User: The target is a DUF3892 domain-containing protein from Kocuria.

Target sequence: MTDQRPVTGVRTDPLGNIVALCNPAEVWSPRSTTRIIRDIESGVHLYYVPGSSGQLRVRVVSAGCEKRLWAAPEDTVCNNLHDLPSV

Starting binder: RARVLRTQRRRIRQAKKLKKAGKKKEAEQLFEKMVSFTHQNMQKAKNDLRAARAKAAKGSKAGAKEAAETVAFMKKIERLMDKFLDAYFQ

In silico complex, binder last:
């Protein structure tokens, strides 16, 4: 897999749920979380959050029937996608 | 560039036919071929965009126009790949 997409921002709904990932420098942006989940699960694209201490891969996590996007360092429970600016 | 978009459109139709016919192995082969094709052509378009933007930065109006056309082309590739995935995963 050589098609990796850097994520630099998010869009949230009024409840604070992430509904899209963004990078204004990229033509795929903005992209809904529904499509990004399919991208990741099908292996068509990989997404990551750039950082000075390393890149955080965006992954799909499941809670019951619900799927969410998640990016966190190993051994953490906080979703660092919420730390990205709203765009 | 028209040839790339024609190929994507043809493969969208092929994906719909294979899925309706229940031909799972053939659909998977088409999926792999379409992903590779789309990736290769998007990478070439990214290279063209970088070159066009370098010209535009030097004041070239032709470079700026090429960059805008290349972005529009890349968006079409992306949209058609999404339509393919919609057909494949429906």
């Amino acid at each position: 897999m050589t098609d990796q997409r850097p994520v630099t921002g998010v869009r949230t709904d009024p409840l604070g749920n992430i509904v899209a990932l963004c990078n204004p420098a990229e033509v795929w942006s903005p992209r809904s979380t529904t499509r990004i989940i399919r991208d990741i699960e099908s292996g068509v694209h990989l997404y990551y959050v750039p950082g000075s201490s390393g890149q955080l891969r965006v992954r799909v996590v499941s809670a019951g029937c619900e799927k969410r996007l998640w990016a966190a360092p190993e051994d953490t429970v906080c979703n660092n996608l919420h730390d990205l600016p709203s765009v | 560039r028209a040839r790339v978009l024609r190929t994507q459109r043809r493969r969208i139709r092929q994906a719909k036919k294979l899925k309706k016919a229940g031909k799972k192995k053939e659909a998977e082969q088409l999926f792999e071929k379409m992903v590779s094709f789309t990736h290769q052509n998007m990478q070439k378009a990214k290279n063209d965009l970088r070159a066009a933007r370098a010209k535009a930065a030097k004041g070239s109006k032709a470079g700026a126009k090429e960059a805008a056309e290349t972005v529009a082309f890349m968006k079409k590739i992306e949209r058609l790949m999404d339509k393919f995935l919609d057909a494949y995963f429906q």

Model: Every structure and binding outcome here is predicted from a modeled interface, not measured.

User: With the starting binder as the reference, what does L85I do?

Model: L85I is predicted to destabilize the complex greatly. L85, on binder helix 3, rests against target V44, and with isoleucine the binder has no reliable placement. Both side chains are hydrophobic and equal in size, so branching nearer the backbone may disturb the fit or the helix.

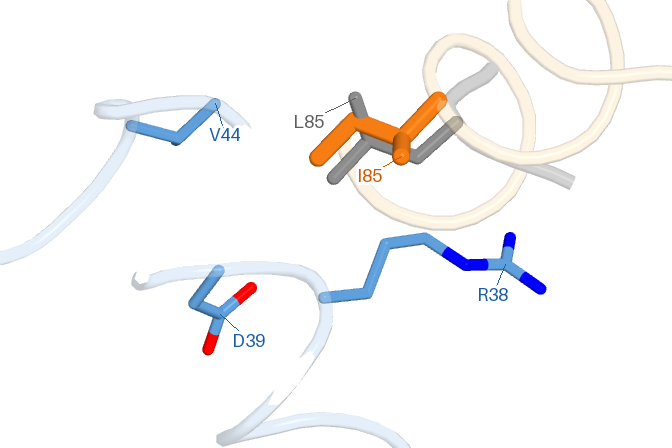
L85I near target R38, D39 and V44, with the old side chain gray, the new one orange and target residues blue. Here and below, any dashes link polar atoms that lie close in one sampled model; a bond that most other predictions lack is treated as absent in the text.

User: What about F89H?

Model: F89H ranks lower than the reference. F89, near the end of helix 3, lies against target R38 and S42. Histidine keeps the R38 contact and hydrogen-bonds to S42, while binder L85 gains target R38 and binder E78 loses target W28. The hydrogen bond may not repay the lost hydrophobic packing.

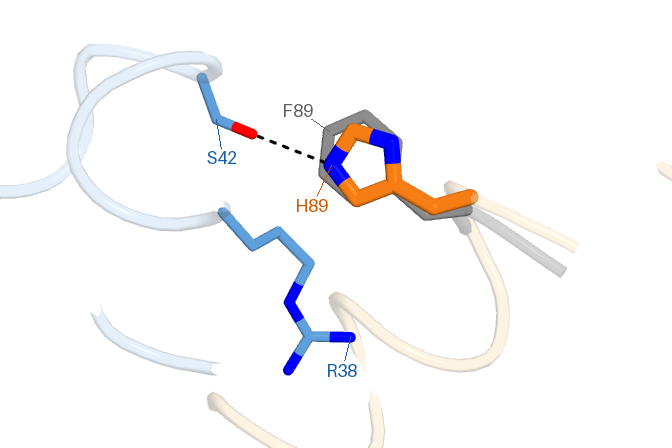
F89H beside target R38 and S42.

User: How do E78R, L85I and F89I fare together?

Model: The calculation strongly disfavors this variant and finds no dependable pose. Binder E78, on helix 3, normally forms salt bridges with target R5 and R31, which would probably repel an arginine. But L85I is already harmful alone and the ring at 89 is gone too, so the charge reversal cannot be singled out.

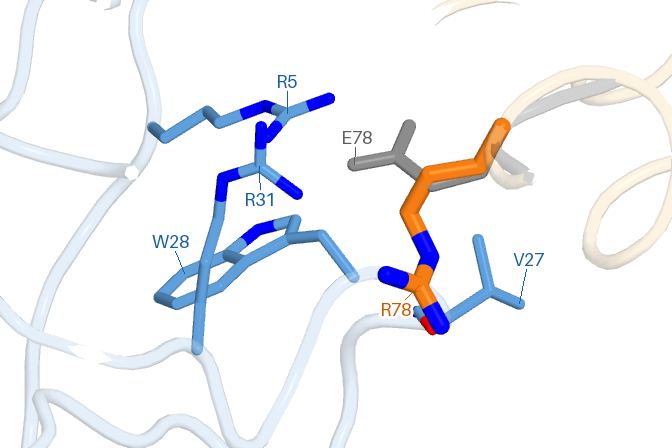
E78R laid onto the reference pose, with target R5, V27, W28 and R31.

User: And F31R in the binder?

Model: F31R is predicted to destabilize the complex. This helix 2 position trades packing against target V44 for a hydrogen bond to the backbone of target S42. Binder V35 and V71 gain contacts, but binder D86 loses its salt bridge to target R35, and packing against target W28 and R35 also goes. The losses seem to outweigh the gains.

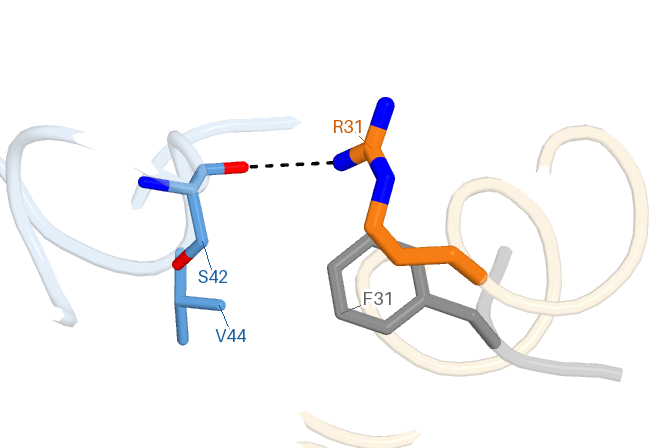
Binder F31R with target S42 and V44.

User: What happens with K75A, E78L and D82N?

Model: The variant ranks far lower. In the reference, binder K75 touches target V27, while binder E78 pairs with target R5 and R31, and binder D82 with target R31 and R35. With these helix 3 residues replaced, no convincing complex emerges. Neutralizing acids that face arginines is a plausible cause, though K75A may contribute.

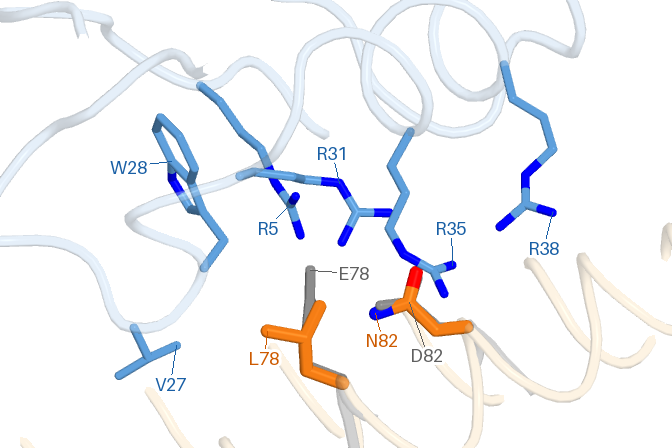
E78L and D82N superimposed on the reference pose, near target R5, W28, R31 and R35.

User: How about E78Q, K83E and L85D?

Model: These are predicted to be strongly destabilizing, leaving the binder's position uncertain. Glutamine lacks the charge for E78's salt bridges, and aspartate puts a charge where L85 meets the nonpolar target V44. Either could matter. K83, also on helix 3, has no stable target contact to lose.

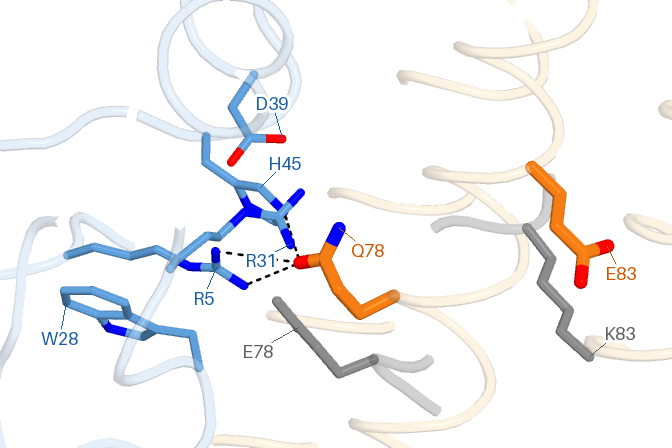
E78Q and K83E with target R5, W28, R31, D39 and H45.

User: What does H39Q do alone?

Model: H39Q ranks far below the reference. H39, on binder helix 2, sits against target D3, and the glutamine variant cannot be placed with confidence. A flexible polar amide may fill this spot less well than the compact ring.

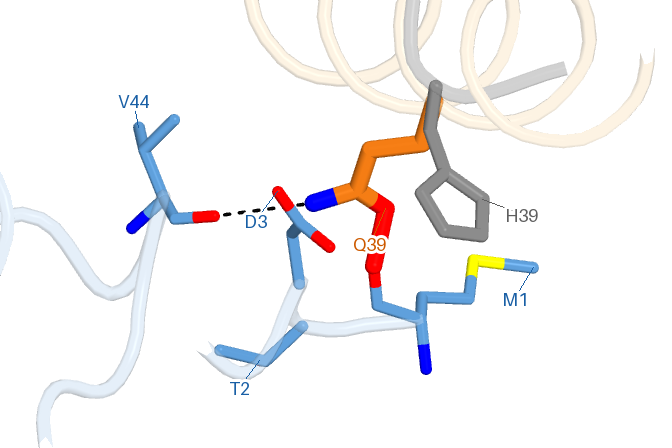
H39Q beside target M1, T2, D3 and V44.

User: And binder F31Y?

Model: F31Y is heavily disfavored by the calculation. Phenylalanine contacts target V44, whereas tyrosine yields no settled pose. Arginine is less damaging here, so polarity alone is an unlikely explanation. Perhaps the rigid ring holds its added hydroxyl where it cannot fit.

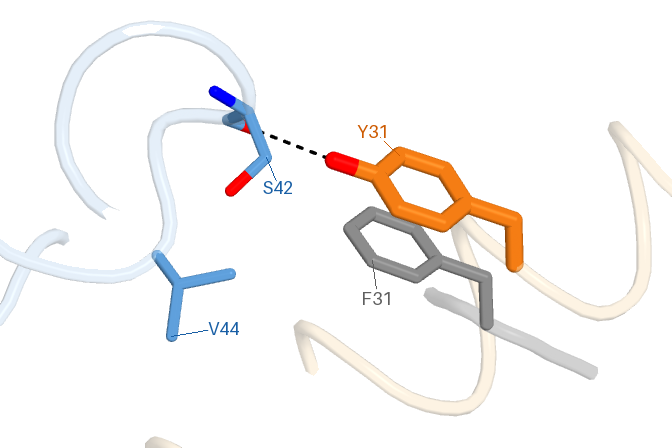
Binder F31Y near target S42 and V44.

User: What comes of M74L, D82H and D86S?

Model: Together they are predicted to destabilize the complex severely. On helix 3, M74 normally touches target V27, and the two aspartates form salt bridges across target R31, R35 and R38. The variant has no trustworthy arrangement, possibly because those arginines lose their partners, although the effect of M74L is not separated.

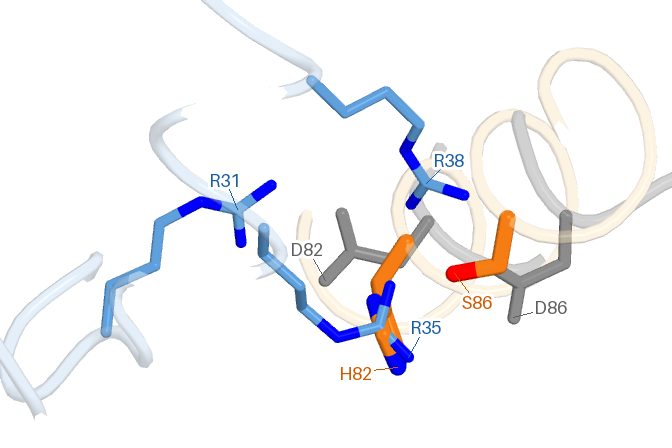
D82H and D86S overlaid on the reference pose, with target R31, R35 and R38.

User: What about F31R, H39I and F89H together?

Model: This variant ranks higher and becomes the reference, with all three substitutions carried forward. Where H39 touched target D3, I39 nestles against target M1, T2 and V44. Binder R31 hydrogen-bonds to the backbone of target S42, and H89 only grazes target R38. Binder V35 and T38 now meet target V44 as binder positions 31 and 85 leave it. Binder V71 gains target V27, and binder E78 loses target W28.

F31R and F89H each rank lower alone, so their effect or its compensation depends on the combination. Better hydrophobic packing along helix 2 is a reasonable inference, but H39I is not isolated.

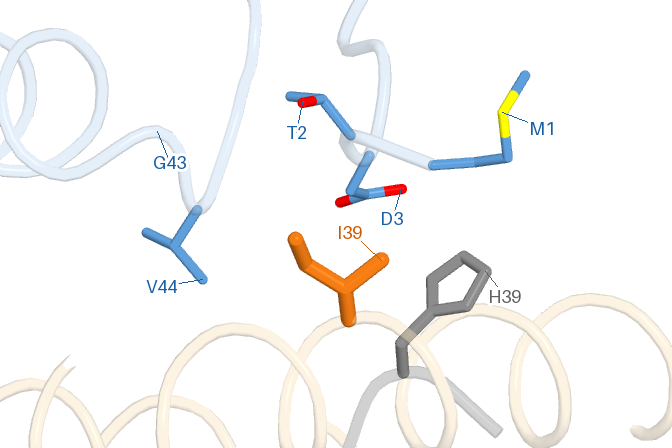
H39I among target M1, T2, D3, G43 and V44.

User: From this reference, what do binder R31H, E78V and D82E do?

Model: They rank much lower, with no reliable bound structure. Histidine may not reach the backbone of target S42, and valine cannot replace E78's salt bridges to target R5 and R31. D82E keeps its charge but lengthens a side chain already near the acidic target D39. Any of these could contribute.

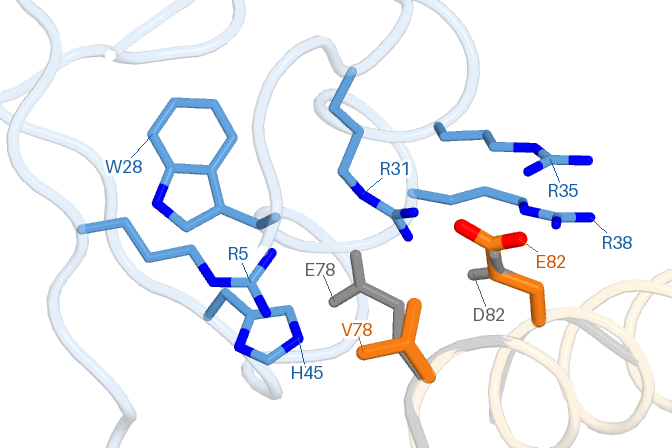
E78V and D82E laid onto the reference pose, near target R5, R31, R35 and R38.

User: And K46R, L49F and D82E?

Model: The calculation strongly disfavors this set as well. On helix 2, K46 forms a salt bridge with target D3 and L49 brushes target V27, while D82 on helix 3 pairs with target R31 and R35. The variant's pose is unresolved. Every charge is preserved and every side chain grows, which suggests a problem of shape.

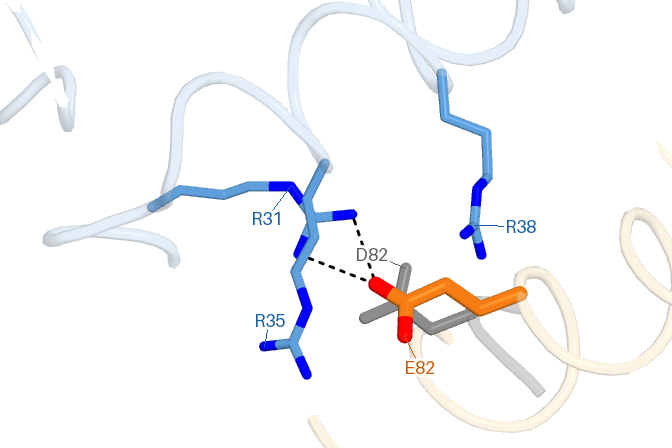
D82E facing target R31, R35 and R38.

User: How does V35I fare?

Model: V35I is predicted to destabilize the complex substantially. This helix 2 residue keeps its contact with target V44 and adds target S42, but binder T38 loses V44 and binder E78 comes near the like-charged target D39. The extra methyl group may crowd the site, though the contacts do not readily explain so large a drop.

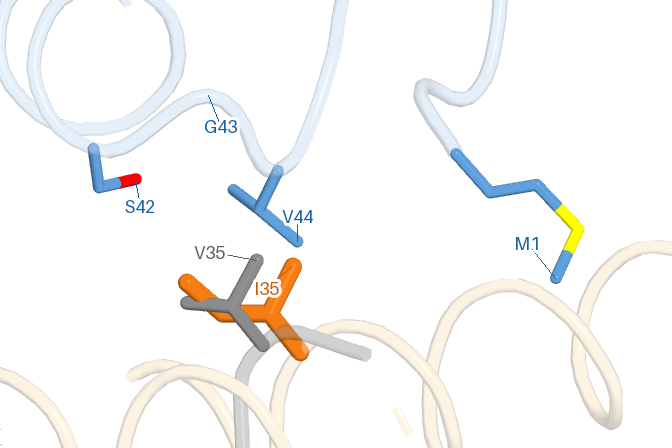
V35I with target M1, S42, G43 and V44.

User: What about I39T, D82K and L85A?

Model: That variant ranks far lower and lacks a credible pose. Threonine offers less hydrophobic surface to target M1 and V44, lysine brings positive charge toward target R31 and R35, and alanine shortens a side chain that lay against target R38 and S42. Their individual costs cannot be told apart here.

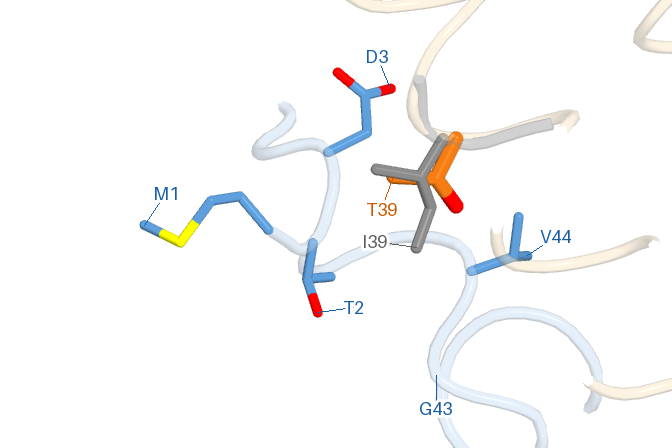
I39T superimposed on the reference pose, with target M1, T2, D3 and V44.

User: What does M81F do?

Model: M81F is predicted to stabilize the complex, and it is kept in the new reference. M81, on helix 3, scarcely reaches target V44, whereas phenylalanine settles against it. The ring probably extends the nonpolar enclosure formed by binder V35, T38 and I39. The gain comes even though binder L85 loses target S42 and binder E78 approaches target D39.

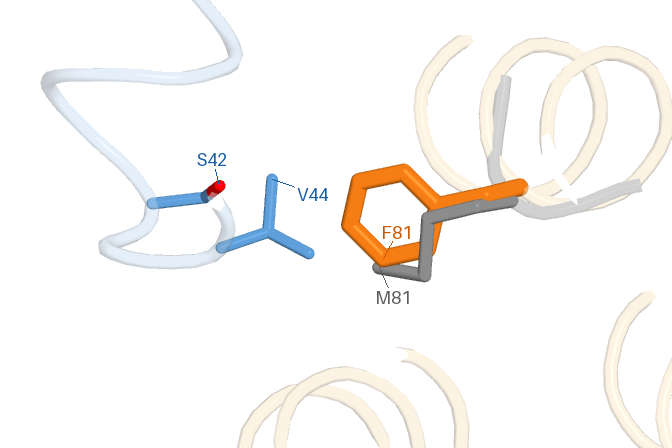
M81F beside target S42 and V44.

User: How about K75R, D82Y and L85W?

Model: These are strongly disfavored, and the binder no longer has a well-defined placement. Tyrosine removes the charge that pairs with target R31 and R35, while arginine and tryptophan add bulk by target V27 and R38, respectively. Lost salt bridges and crowding are both plausible.

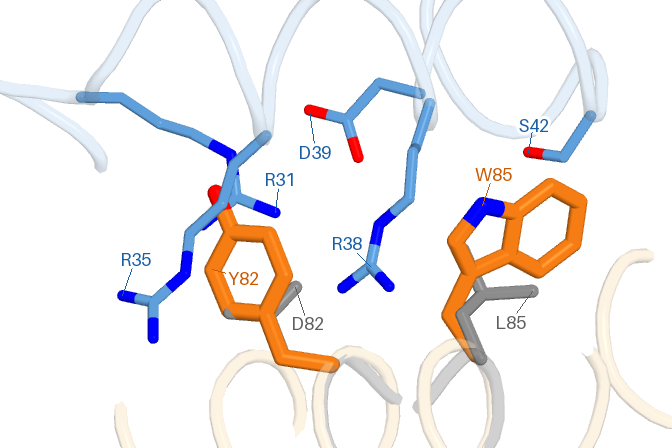
D82Y and L85W overlaid on the reference pose, near target R31, R35, R38, D39 and S42.

User: And T38F?

Model: T38F ranks far lower. T38, on helix 2, contacts target V44. Phenylalanine keeps that contact and adds target H45, and binder H89 gains packing against target R38. These contacts do not explain the result, a reminder that touching more of the target need not mean fitting it better.

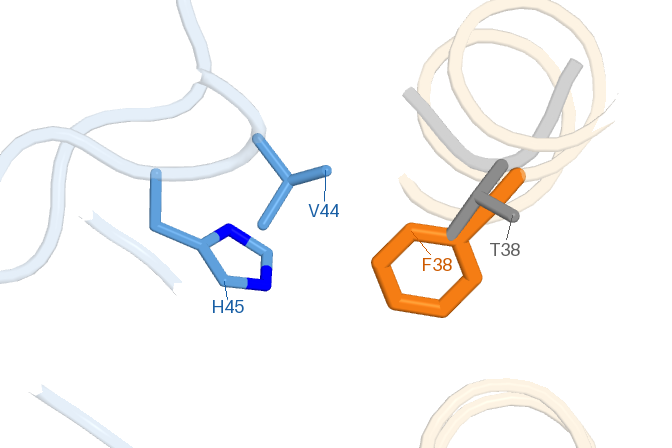
T38F next to target V44 and H45.

User: What does L85A do alone?

Model: L85A ranks about level with the reference, which stays unchanged. Leucine leans on target R38, while alanine hardly reaches it. Binder H89 picks up packing there, and a backbone hydrogen bond involving binder D82 shifts from target R38 to R35. The contrast with L85I may reflect the background: L85 contacts target V44 in the starting binder, but other residues now do that job.

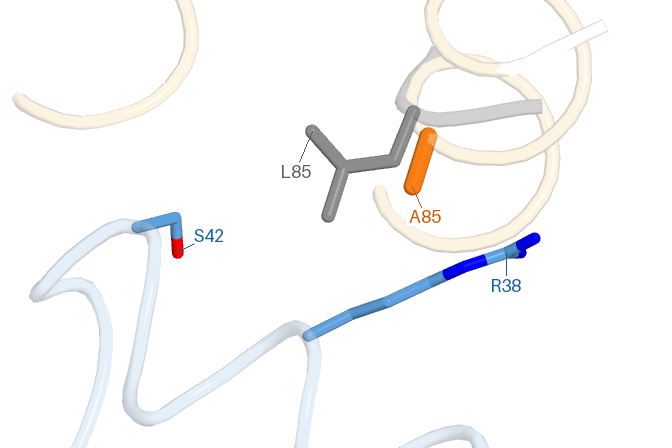
L85A near target R38 and S42.

User: Which design is best overall, and what does this target want from a binder?

Model: The best design carries F31R, H39I, M81F and F89H. It ranks far above the starting binder, and its interface is predicted with confidence.

Its sequence: RARVLRTQRRRIRQAKKLKKAGKKKEAEQLREKMVSFTIQNMQKAKNDLRAARAKAAKGSKAGAKEAAETVAFMKKIERLFDKFLDAYHQ

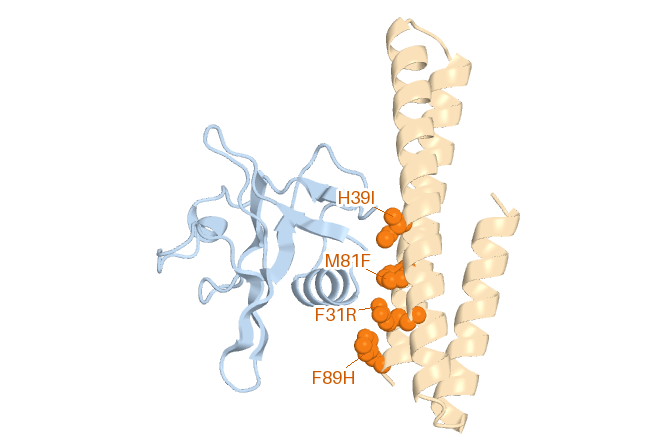
The whole final complex, with the target pale blue, the binder pale orange and side chains that differ from the start as orange spheres.

The predictions favor a closely fitted, mostly hydrophobic pocket around target V44, built from binder V35, T38, I39 and F81, with I39 also reaching target M1. Phenylalanine at 81 is the only substitution favored on its own. Extra bulk is not generally welcome, since isoleucine at 35 and phenylalanine at 38 are both strongly disfavored.

They also favor acids on helix 3 facing the target's arginines: E78 for target R5 and R31, D82 for target R31 and R35, and D86 for target R38. Every variant altering these acids ranks far lower, although each includes other substitutions. Around this core, binder V71, M74 and K75 offer nonpolar surface to target V27, binder K46 supplies a positive charge for target D3, and binder R31 hydrogen-bonds to the backbone of target S42.

Binder R31 and H89 are favored only in combination with I39, and position 85 tolerates alanine in the final background. The predictions argue against tyrosine at binder position 31, glutamine at 39, larger side chains at 35 and 38, and combinations that neutralize, reverse or lengthen the acids facing the target's arginines.